# Computed effects of sequence edits in a minibinder against a polyketide cyclase

The target was a polyketide cyclase from Mycobacteriaceae; the sequence shown may be one domain of the protein.

Target sequence: MTEECIAAGITIDAAAETVFDVLADPAAHVAIGRGGGVRHAVDGERLIAAGQIFRMGMYHDGHPNKNYEMSNRVEVFDRPRAIAWQPGAEPRHIPGRGTDDGPVEWGGWIWRYDLEAVTADRTDVTLSYDWSQVPLENRDIEFPPFGPEHLDTSLKNLAELAERA

Starting binder sequence: MIISVGGREFEVLSSEPDEDRFGEPITVYEVLALDSPSGNEFFITVYRNDPRRRVDLMHSVILRPMEATLD

In silico complex, binder last:
Amino acid sequence: MTEECIAAGITIDAAAETVFDVLADPAAHVAIGRGGGVRHAVDGERLIAAGQIFRMGMYHDGHPNKNYEMSNRVEVFDRPRAIAWQPGAEPRHIPGRGTDDGPVEWGGWIWRYDLEAVTADRTDVTLSYDWSQVPLENRDIEFPPFGPEHLDTSLKNLAELAERA
Amino acid sequence: MIISVGGREFEVLSSEPDEDRFGEPITVYEVLALDSPSGNEFFITVYRNDPRRRVDLMHSVILRPMEATLD
Repeated sequence: MTEECIAAGITIDAAAETVFDVLADPAAHVAIGRGGGVRHAVDGERLIAAGQIFRMGMYHDGHPNKNYEMSNRVEVFDRPRAIAWQPGAEPRHIPGRGTDDGPVEWGGWIWRYDLEAVTADRTDVTLSYDWSQVPLENRDIEFPPFGPEHLDTSLKNLAELAERA
Repeated sequence: MIISVGGREFEVLSSEPDEDRFGEPITVYEVLALDSPSGNEFFITVYRNDPRRRVDLMHSVILRPMEATLD
């Protein structure tokens, strides 16, 4: 069995706490995300603990409702060293489920940021995407489902936000 | 009806003419992949005015569109 995880890194000219606090703000994820599908944070609250769920408003021309939501459960919250979340969706946002009710269906893939302070004002950041827990029946598409520059673009966008904060 | 995208064949369950975010014509196909027994649906968005024959392929559970080309 091969490990199903990819990662990329960047050095950011900001304190680890500053970088972490950008990541803990769902509103900032709009700017960090590549591809333009992420439209807004549904909730305005900052993240403070593992177990929190934050929702992002999404748009795609081909989604039956066009506007839909992704839910994200915080899996790791270790300020300022690590933050991670697992995306999923409520059934009403998954085409083909046919119901408006039910718990979030968690996707099994994990976004994770690891931060290591190099100095008080410089941080090494690693972004990883781990799909090893995606159920096999849902791997009928290529993983990772994005191009090779996606992680680097997200890291660059994070750096821009954190360095001006 | 069968649509081929990126070397994969899909059975069309339904289709609907629609518009993209800029008002340009698209067609959205609800499909099943012939090479996948999972029964998960995909949505193929055909951008009718795009000379590159661009489509987006979206897995209904992963909810992440991937750009491909109509074969």

No binding was measured for this report: the structures and the outcomes alike were computed, and every effect is a prediction.

## Isoleucine in place of Phe43, valine in place of Met66

Binder Phe43, on strand 4, packed against target Pro64 and Pro95. Binder Met66, on strand 6, packed against target Ile141 and Pro145. This candidate shortened both side chains, putting isoleucine in place of Phe43 and valine in place of Met66.

The pair was predicted to be severely damaging, and the starting design remained the incumbent. The binder could no longer be placed reliably on the target, so no new contacts can be read. Lost hydrophobic bulk is a plausible cause, but the two edits cannot be separated.

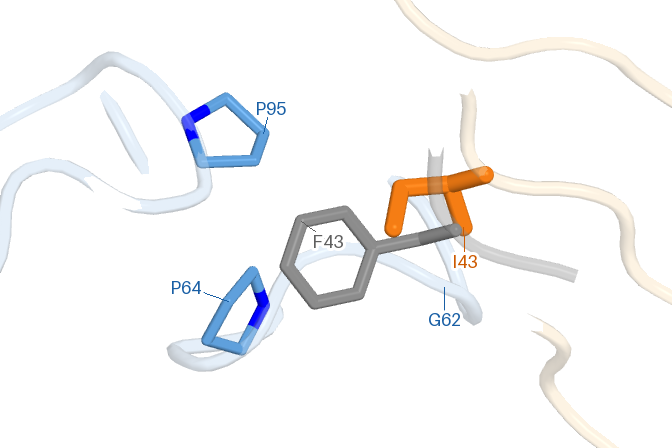
Isoleucine in place of binder Phe43 (old side chain gray, new one orange), near target Gly62, Pro64 and Pro95 (blue). Throughout, dashed lines are the polar contacts of just the one model drawn; the text counts only contacts that most of the models share.

## Arginine in place of His59, isoleucine in place of Pro65

Binder His59, on strand 5, hydrogen-bonded to target Asp140 and packed on target Ile141. Binder Pro65, on strand 6, lay against target His60. The edits were arginine in place of His59 and isoleucine in place of Pro65.

Together they were predicted to be severely damaging, so the incumbent stood. No dependable placement emerged. Arginine could in principle pair with an acidic residue such as Asp140, yet its charge and greater size evidently did not rescue this combination. Which edit did the harm is unresolved.

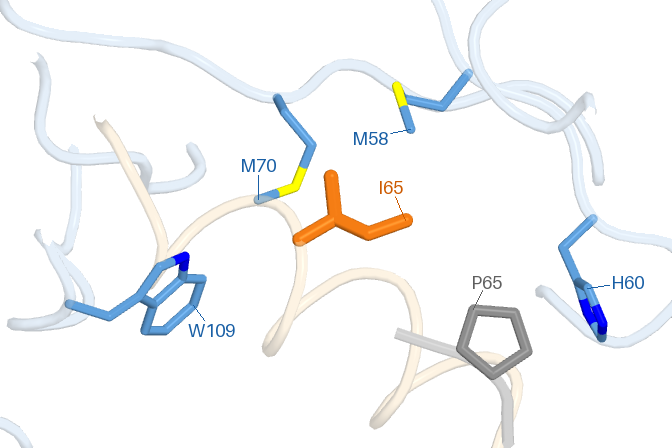
Isoleucine in place of binder Pro65, laid onto the earlier design's pose, with target Met58, His60, Met70 and Trp109.

## Histidine in place of Ser38, aspartate in place of Met58

Binder Ser38, in a loop, packed on target Glu137 and hydrogen-bonded to target Asp140. Binder Met58, on strand 5, packed on target His60. Histidine replaced the small serine, and aspartate replaced the hydrophobic methionine.

The prediction was again severely damaging, and the starting design was kept. The complex lost its well-defined arrangement. Aspartate in place of Met58 exchanged a greasy side chain for a charged one, which may have cost packing, although histidine in place of Ser38 could equally have contributed.

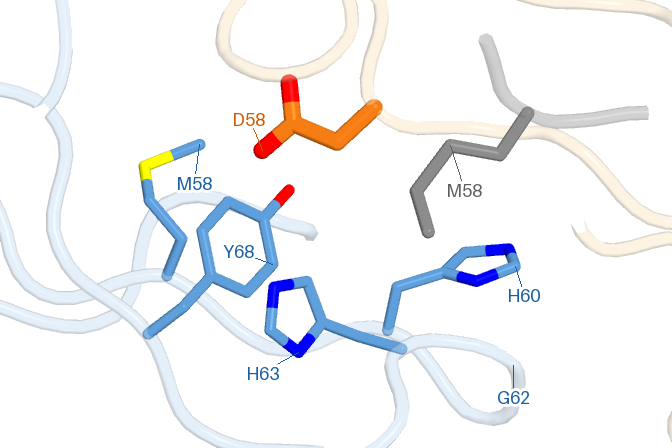
Aspartate in place of binder Met58, laid onto the earlier design's pose, with target Met58, His60, Gly62, His63 and Tyr68.

## Tyrosine in place of Glu19, leucine in place of Phe43

Binder Glu19, on strand 2, made a hydrogen bond to target Lys66 through its backbone. Binder Phe43 packed on target Pro64 and Pro95, as before. The candidate carried tyrosine in place of Glu19 and leucine in place of Phe43.

This pair, too, was predicted to be severely damaging and was not carried forward. The prediction gave no trustworthy binding arrangement. Leucine is hydrophobic but lacks an aromatic ring, so loss of the ring may have mattered; the simultaneous change at Glu19 prevents a firm assignment.

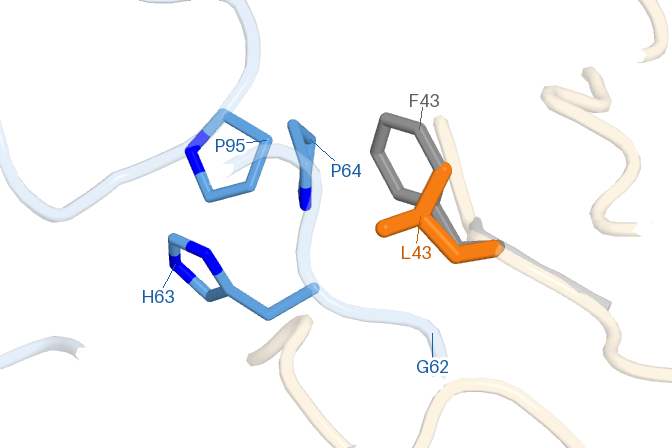
Leucine in place of binder Phe43, laid onto the earlier design's pose, with target Gly62, His63, Pro64 and Pro95.

## Arginine in place of Glu19, glutamate in place of Asp20

Binder Glu19 contributed its backbone hydrogen bond to target Lys66. Its neighbor Asp20 packed on target Asp61 despite the like charge. The edits were arginine in place of Glu19 and glutamate in place of Asp20.

They were predicted to be severely damaging together, leaving the incumbent unchanged. Arg19 formed a salt bridge with target Asp61 but also sat close to the like-charged Lys66, while Glu20 made only slight contact with Asp61. Elsewhere, binder Asp18 lost its salt bridge with Lys66, though binder Glu16 gained one. The new repulsion near Lys66 may have offset the gain at Asp61.

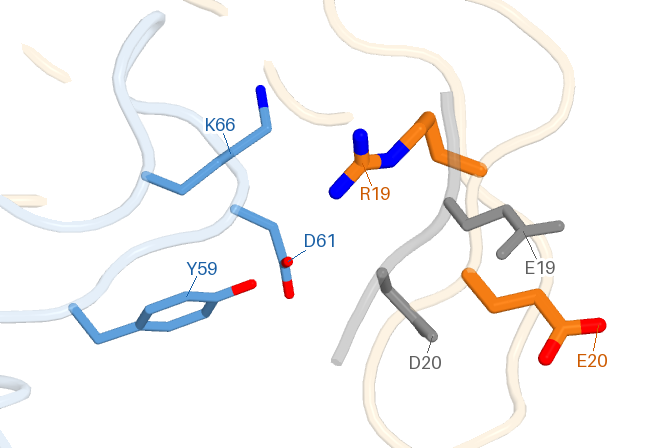
Arginine in place of binder Glu19 and glutamate in place of binder Asp20, beside target Tyr59, Asp61 and Lys66.

## Valine in place of Thr45, leucine in place of Met58

Binder Thr45, on strand 4, packed on target Gly62, and binder Met58 packed on target His60. Valine took the place of Thr45, and leucine took the place of Met58.

This combination was predicted to be advantageous and became the new incumbent. Val45 packed on target Asp61, and Leu58 reached both His60 and His63. Binder Phe43 also gained packing on Gly62, while a few contacts at binder Asp20, Arg21 and Ser36 disappeared. Improved hydrophobic packing is a reasonable inference, but the benefit belongs to the pair.

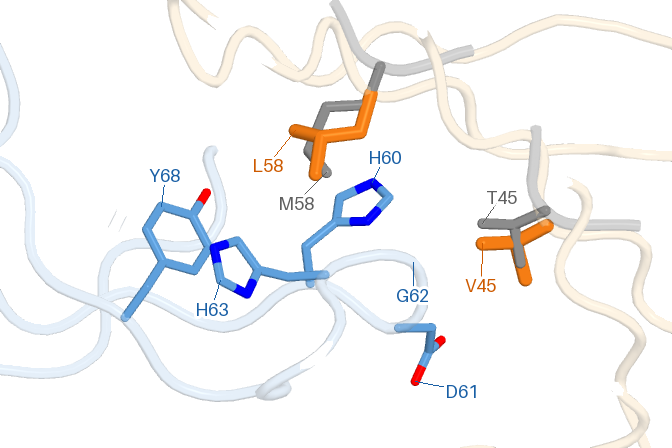
Valine in place of binder Thr45 and leucine in place of binder Met58, near target His60, Asp61, Gly62, His63 and Tyr68.

## Phenylalanine in place of His59

In the updated incumbent, binder His59 still hydrogen-bonded to target Asp140. The single edit was phenylalanine in place of His59.

It was predicted to be severely damaging, and the design with Val45 and Leu58 was retained. Phe59 made only glancing contact with target Ile94, Pro95 and Ile141, and the binder shifted on the surface. Phenylalanine keeps an aromatic ring but cannot make a side-chain hydrogen bond, so the loss of the link to Asp140 probably contributed.

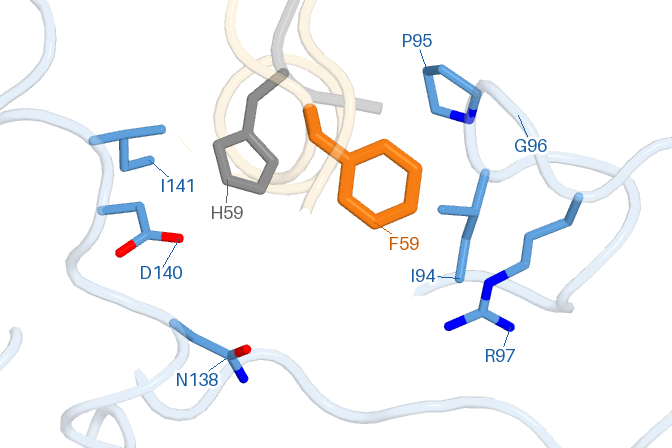
Phenylalanine in place of binder His59, with target Ile94, Pro95, Gly96, Arg97, Asn138, Asp140 and Ile141.

## Tryptophan in place of Arg21

Binder Arg21, in a loop, packed on target Tyr59 while lying close to the like-charged Arg39. Tryptophan in place of Arg21 removed the charge and added a large aromatic side chain.

The edit was predicted to be severely damaging; the incumbent did not change. Trp21 still packed on Tyr59, and its backbone hydrogen-bonded to target Asp61. Binder Phe43 lost its packing on Gly62, while binder Ile62 picked up Ile141 and Phe143. These contacts do not explain so large a loss, although tryptophan's bulk may have been poorly accommodated.

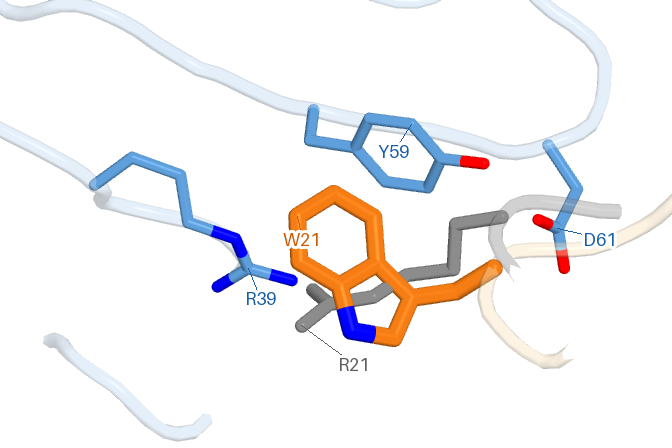
Tryptophan in place of binder Arg21, beside target Arg39, Tyr59 and Asp61.

## Serine in place of Asp20, phenylalanine in place of Tyr47

Binder Asp20 made only slight contact with target Tyr59 and Asp61. Binder Tyr47, on strand 4, both packed on Asp61 and hydrogen-bonded to it. Here serine replaced Asp20 and phenylalanine replaced Tyr47.

The two edits were predicted to be severely damaging in combination, and neither was carried forward. The binder lost any reliable placement. Phenylalanine cannot replace tyrosine's side-chain hydrogen bond, which offers a possible reason, but this candidate alone could not distinguish that effect from the change at Asp20.

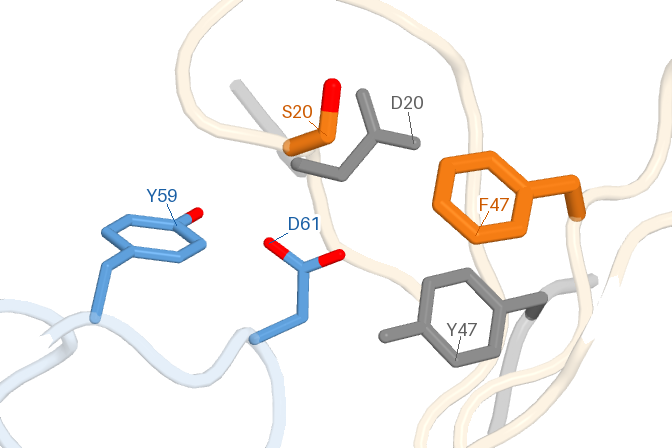
Serine in place of binder Asp20 and phenylalanine in place of binder Tyr47, near target Tyr59 and Asp61.

## Glutamine in place of Arg64

Binder Arg64, on strand 6, packed on target Ile141 and Pro145. Glutamine in place of Arg64 kept a polar side chain but removed its positive charge.

The edit was predicted to be advantageous, and the design now carrying Val45, Leu58 and Gln64 became the incumbent. Gln64 retained packing on both target residues. Binder Leu63 gained packing on His93, whereas Ser38 lost its hydrogen bond to Asp140 and Pro65 its packing on His60. The contacts give no decisive explanation; shedding a charge that had no recorded salt-bridge partner may have helped.

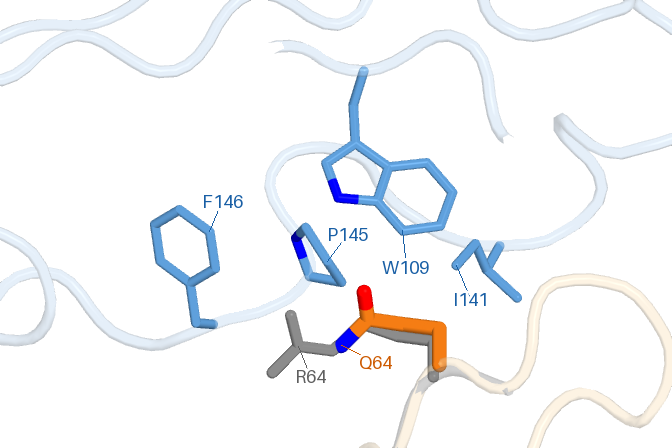
Glutamine in place of binder Arg64, with target Trp109, Ile141, Pro145 and Phe146.

## Arginine in place of Asp20, methionine in place of Ile62

Binder Asp20 had only slight contact with target Tyr59 and Asp61. Binder Ile62, in a loop, packed on target Trp109 and Asn138. The edits were arginine in place of Asp20 and methionine in place of Ile62.

The pair was predicted to be tolerated, with no clear change, and the incumbent was kept. Arg20 formed a salt bridge with Asp61, and Met62 extended its packing to Ile141 and Phe143. Opposite charge and a longer hydrophobic side chain fit these additions, yet they brought no discernible predicted benefit.

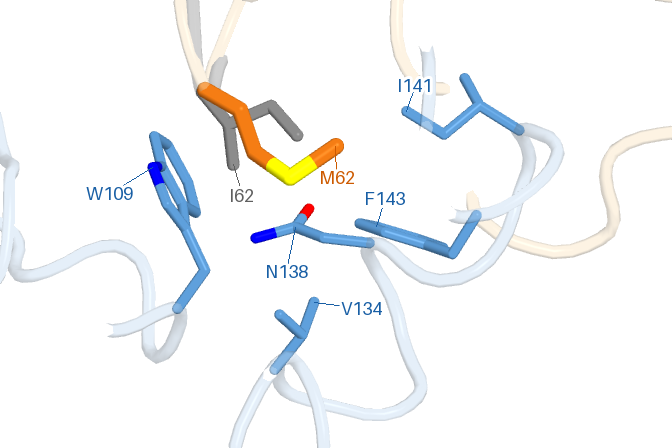
Methionine in place of binder Ile62, with target Trp109, Val134, Asn138, Ile141 and Phe143.

## Phenylalanine in place of Tyr47

Binder Tyr47 retained its packing and hydrogen bond with target Asp61. Phenylalanine in place of Tyr47 was now the only edit, removing the hydroxyl while preserving the aromatic ring.

It was predicted to be severely damaging, and Tyr47 remained in the incumbent. Phe47 had no lasting contact with the target. Hydrogen bonds from binder Arg8 and Ser38 to the target backbone were also lost. The likely reason is the missing polar group opposite Asp61, since the ring alone did not preserve the interaction.

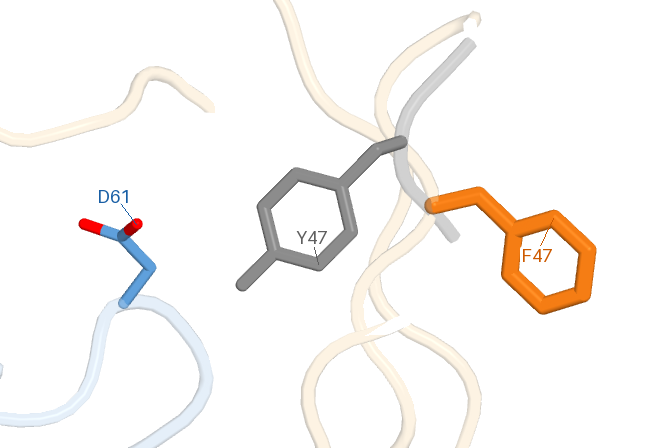
Phenylalanine in place of binder Tyr47, beside target Asp61.

## Aspartate in place of Arg21

Binder Arg21 packed on target Tyr59, made a backbone hydrogen bond to it, and lay near the like-charged Arg39. Aspartate in place of Arg21 reversed the side chain's charge.

This was predicted to be tolerated, leaving the outcome essentially level and the incumbent in place. Asp21 formed a salt bridge with Arg39 and kept its packing on Tyr59. The charge reversal plausibly turned repulsion into attraction, but the new salt bridge produced no clear predicted gain.

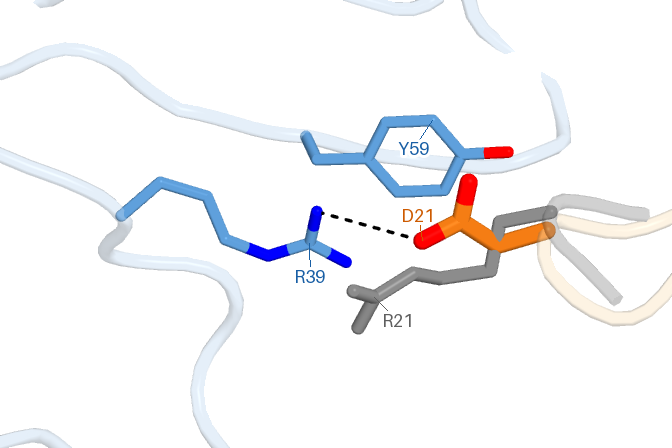
Aspartate in place of binder Arg21, near target Arg39 and Tyr59.

## Aspartate in place of Pro37, leucine in place of Ile62

Binder Pro37, in a loop, had no lasting target contact, while binder Ile62 packed on target Trp109 and Asn138. Aspartate replaced Pro37 and leucine replaced Ile62.

The combination was predicted to be tolerated, and the incumbent was retained. Asp37 also remained free of steady contact, and Leu62 kept the packing on Trp109 and Asn138. Nearby, binder Ser38 exchanged its Glu137 contacts for Asp140. The similar size and hydrophobicity of leucine and isoleucine likely explain the preserved packing at position 62.

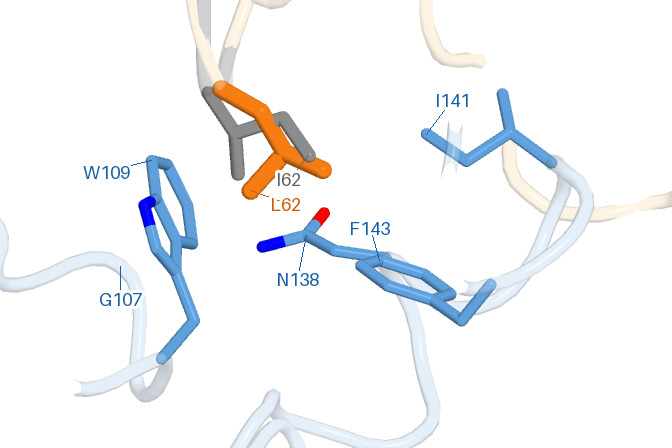
Leucine in place of binder Ile62, with target Gly107, Trp109, Asn138, Ile141 and Phe143.

## Lysine in place of Asn40

Binder Asn40, in a loop, hydrogen-bonded through its side chain to the backbone of target Glu137, and also to target Asn138 and Asp140. Lysine in place of Asn40 introduced a longer, positively charged side chain.

The edit was predicted to be damaging, though less drastically than the severe failures above, and the incumbent stayed. Lys40 packed on Glu137 and Asp140 but made none of asparagine's recorded hydrogen bonds. Placing a positive charge near acidic residues apparently did not compensate for that loss.

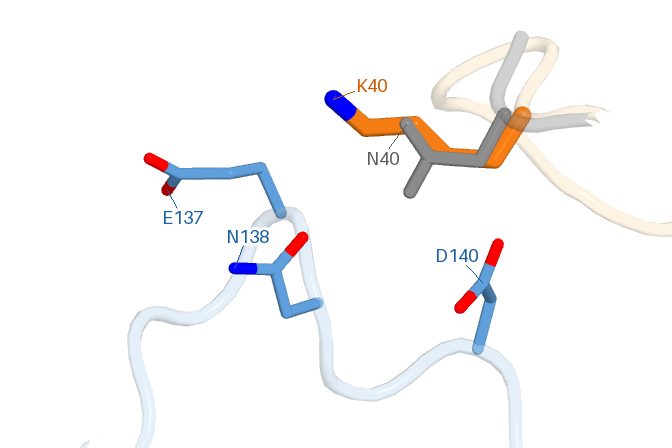
Lysine in place of binder Asn40, beside target Glu137, Asn138 and Asp140.

## Tryptophan in place of Asp18, isoleucine in place of Leu63

Binder Asp18, on strand 2, formed a salt bridge with target Lys66. Binder Leu63, on strand 6, packed on target Tyr68, Met70 and His93. The edits were tryptophan in place of Asp18 and isoleucine in place of Leu63.

Their combined effect was predicted to be severely damaging, so the incumbent was unchanged. The binder shifted; Trp18 only grazed Asp61, Pro64 and Lys66, and Ile63 touched Trp109 slightly. Tryptophan could not replace aspartate's salt bridge, but the separate contributions remain unknown.

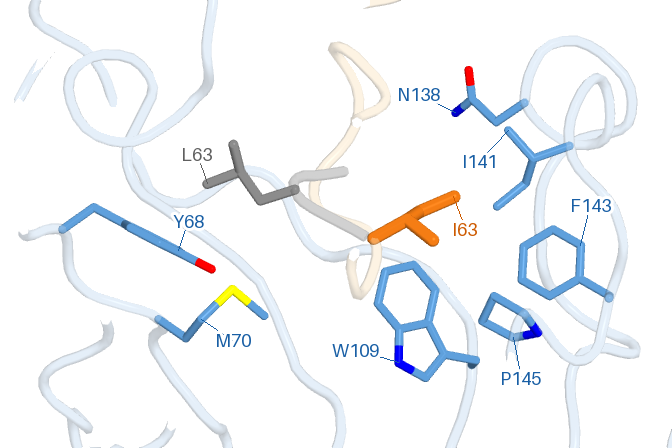
Isoleucine in place of binder Leu63, with target Tyr68, Met70, Trp109, Asn138, Ile141, Phe143 and Pro145.

## Glutamine in place of Phe42

Binder Phe42, on strand 4, packed on target Asp140 and Ile141. Glutamine in place of Phe42 substituted a polar side chain for an aromatic one.

The edit was predicted to be severely damaging, and Phe42 was retained. Gln42 had no steady target contact, and the binder adopted a different pose. Loss of the hydrophobic ring probably weakened this part of the interface.

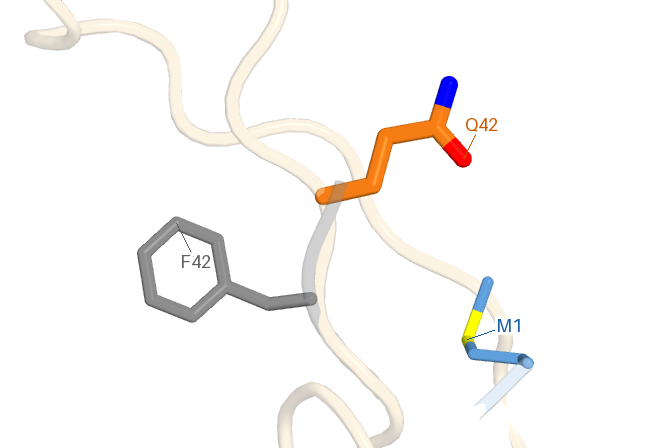
Glutamine in place of binder Phe42, with the old binder laid onto the new pose and target Met1 drawn.

## Glutamate in place of Asp20, methionine in place of Ile62

Binder Asp20 touched target Tyr59 and Asp61 only slightly, and binder Ile62 packed on target Trp109 and Asn138. Glutamate replaced Asp20, while methionine replaced Ile62.

The pair was predicted to be tolerated, without displacing the incumbent. Glu20 made no steady contact, whereas Met62 also packed on Ile141 and Phe143. Binder Arg21 gained a salt bridge with Asp61, but Asp18 lost its bridge with Lys66. Gains and losses may have balanced.

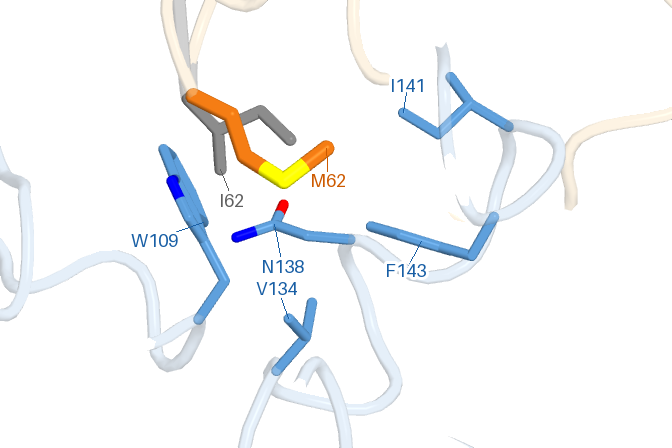
Methionine in place of binder Ile62, with target Trp109, Val134, Asn138, Ile141 and Phe143.

## The best design

The overall best was the incumbent with valine in place of Thr45, leucine in place of Met58 and glutamine in place of Arg64. It was predicted to be far better than the starting design.

Final binder sequence: MIISVGGREFEVLSSEPDEDRFGEPITVYEVLALDSPSGNEFFIVVYRNDPRRRVDLLHSVILQPMEATLD

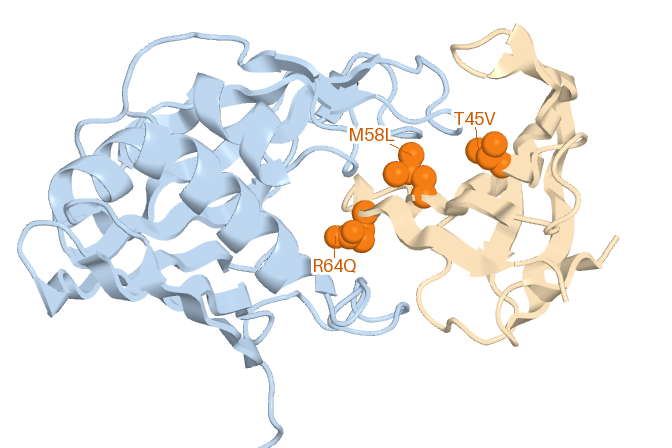
The whole final complex, with the target pale blue, the binder pale orange, and side chains that differ from the start shown as orange spheres.

## What this target wants from a binder

The predictions favored a polar residue at two binder positions facing acidic target residues. Tyr47 needed its hydroxyl opposite target Asp61, and His59 was favored over phenylalanine opposite Asp140. Asn40 suited the nearby Glu137–Asp140 stretch better than lysine: positive charge alone was no substitute for its hydrogen bonds.

Hydrophobic side chains were favored elsewhere. Phe42 packed on Asp140 and Ile141, where glutamine failed. Phe43 met Gly62, Pro64 and Pro95; isoleucine and leucine both failed there, but always alongside another edit, so the preference for an aromatic is provisional. Val45 and Leu58 helped as a pair near Asp61, His60 and His63. Position 62 accepted isoleucine, leucine or methionine in the combinations tried, and its extra contacts did not guarantee a gain.

Position 64 favored neutral glutamine over arginine. Position 21 tolerated arginine or aspartate but not tryptophan. At position 20, arginine and glutamate were each tolerated alongside Met62, so this edge appeared permissive. The needs at positions 18, 19, 38, 63, 65 and 66 remain unsettled, because their edits failed only in combinations.

The predictions therefore favor keeping the polar links to Asp61 and Asp140, preserving hydrophobic packing around them, and avoiding side chains that give up either for charge or bulk alone.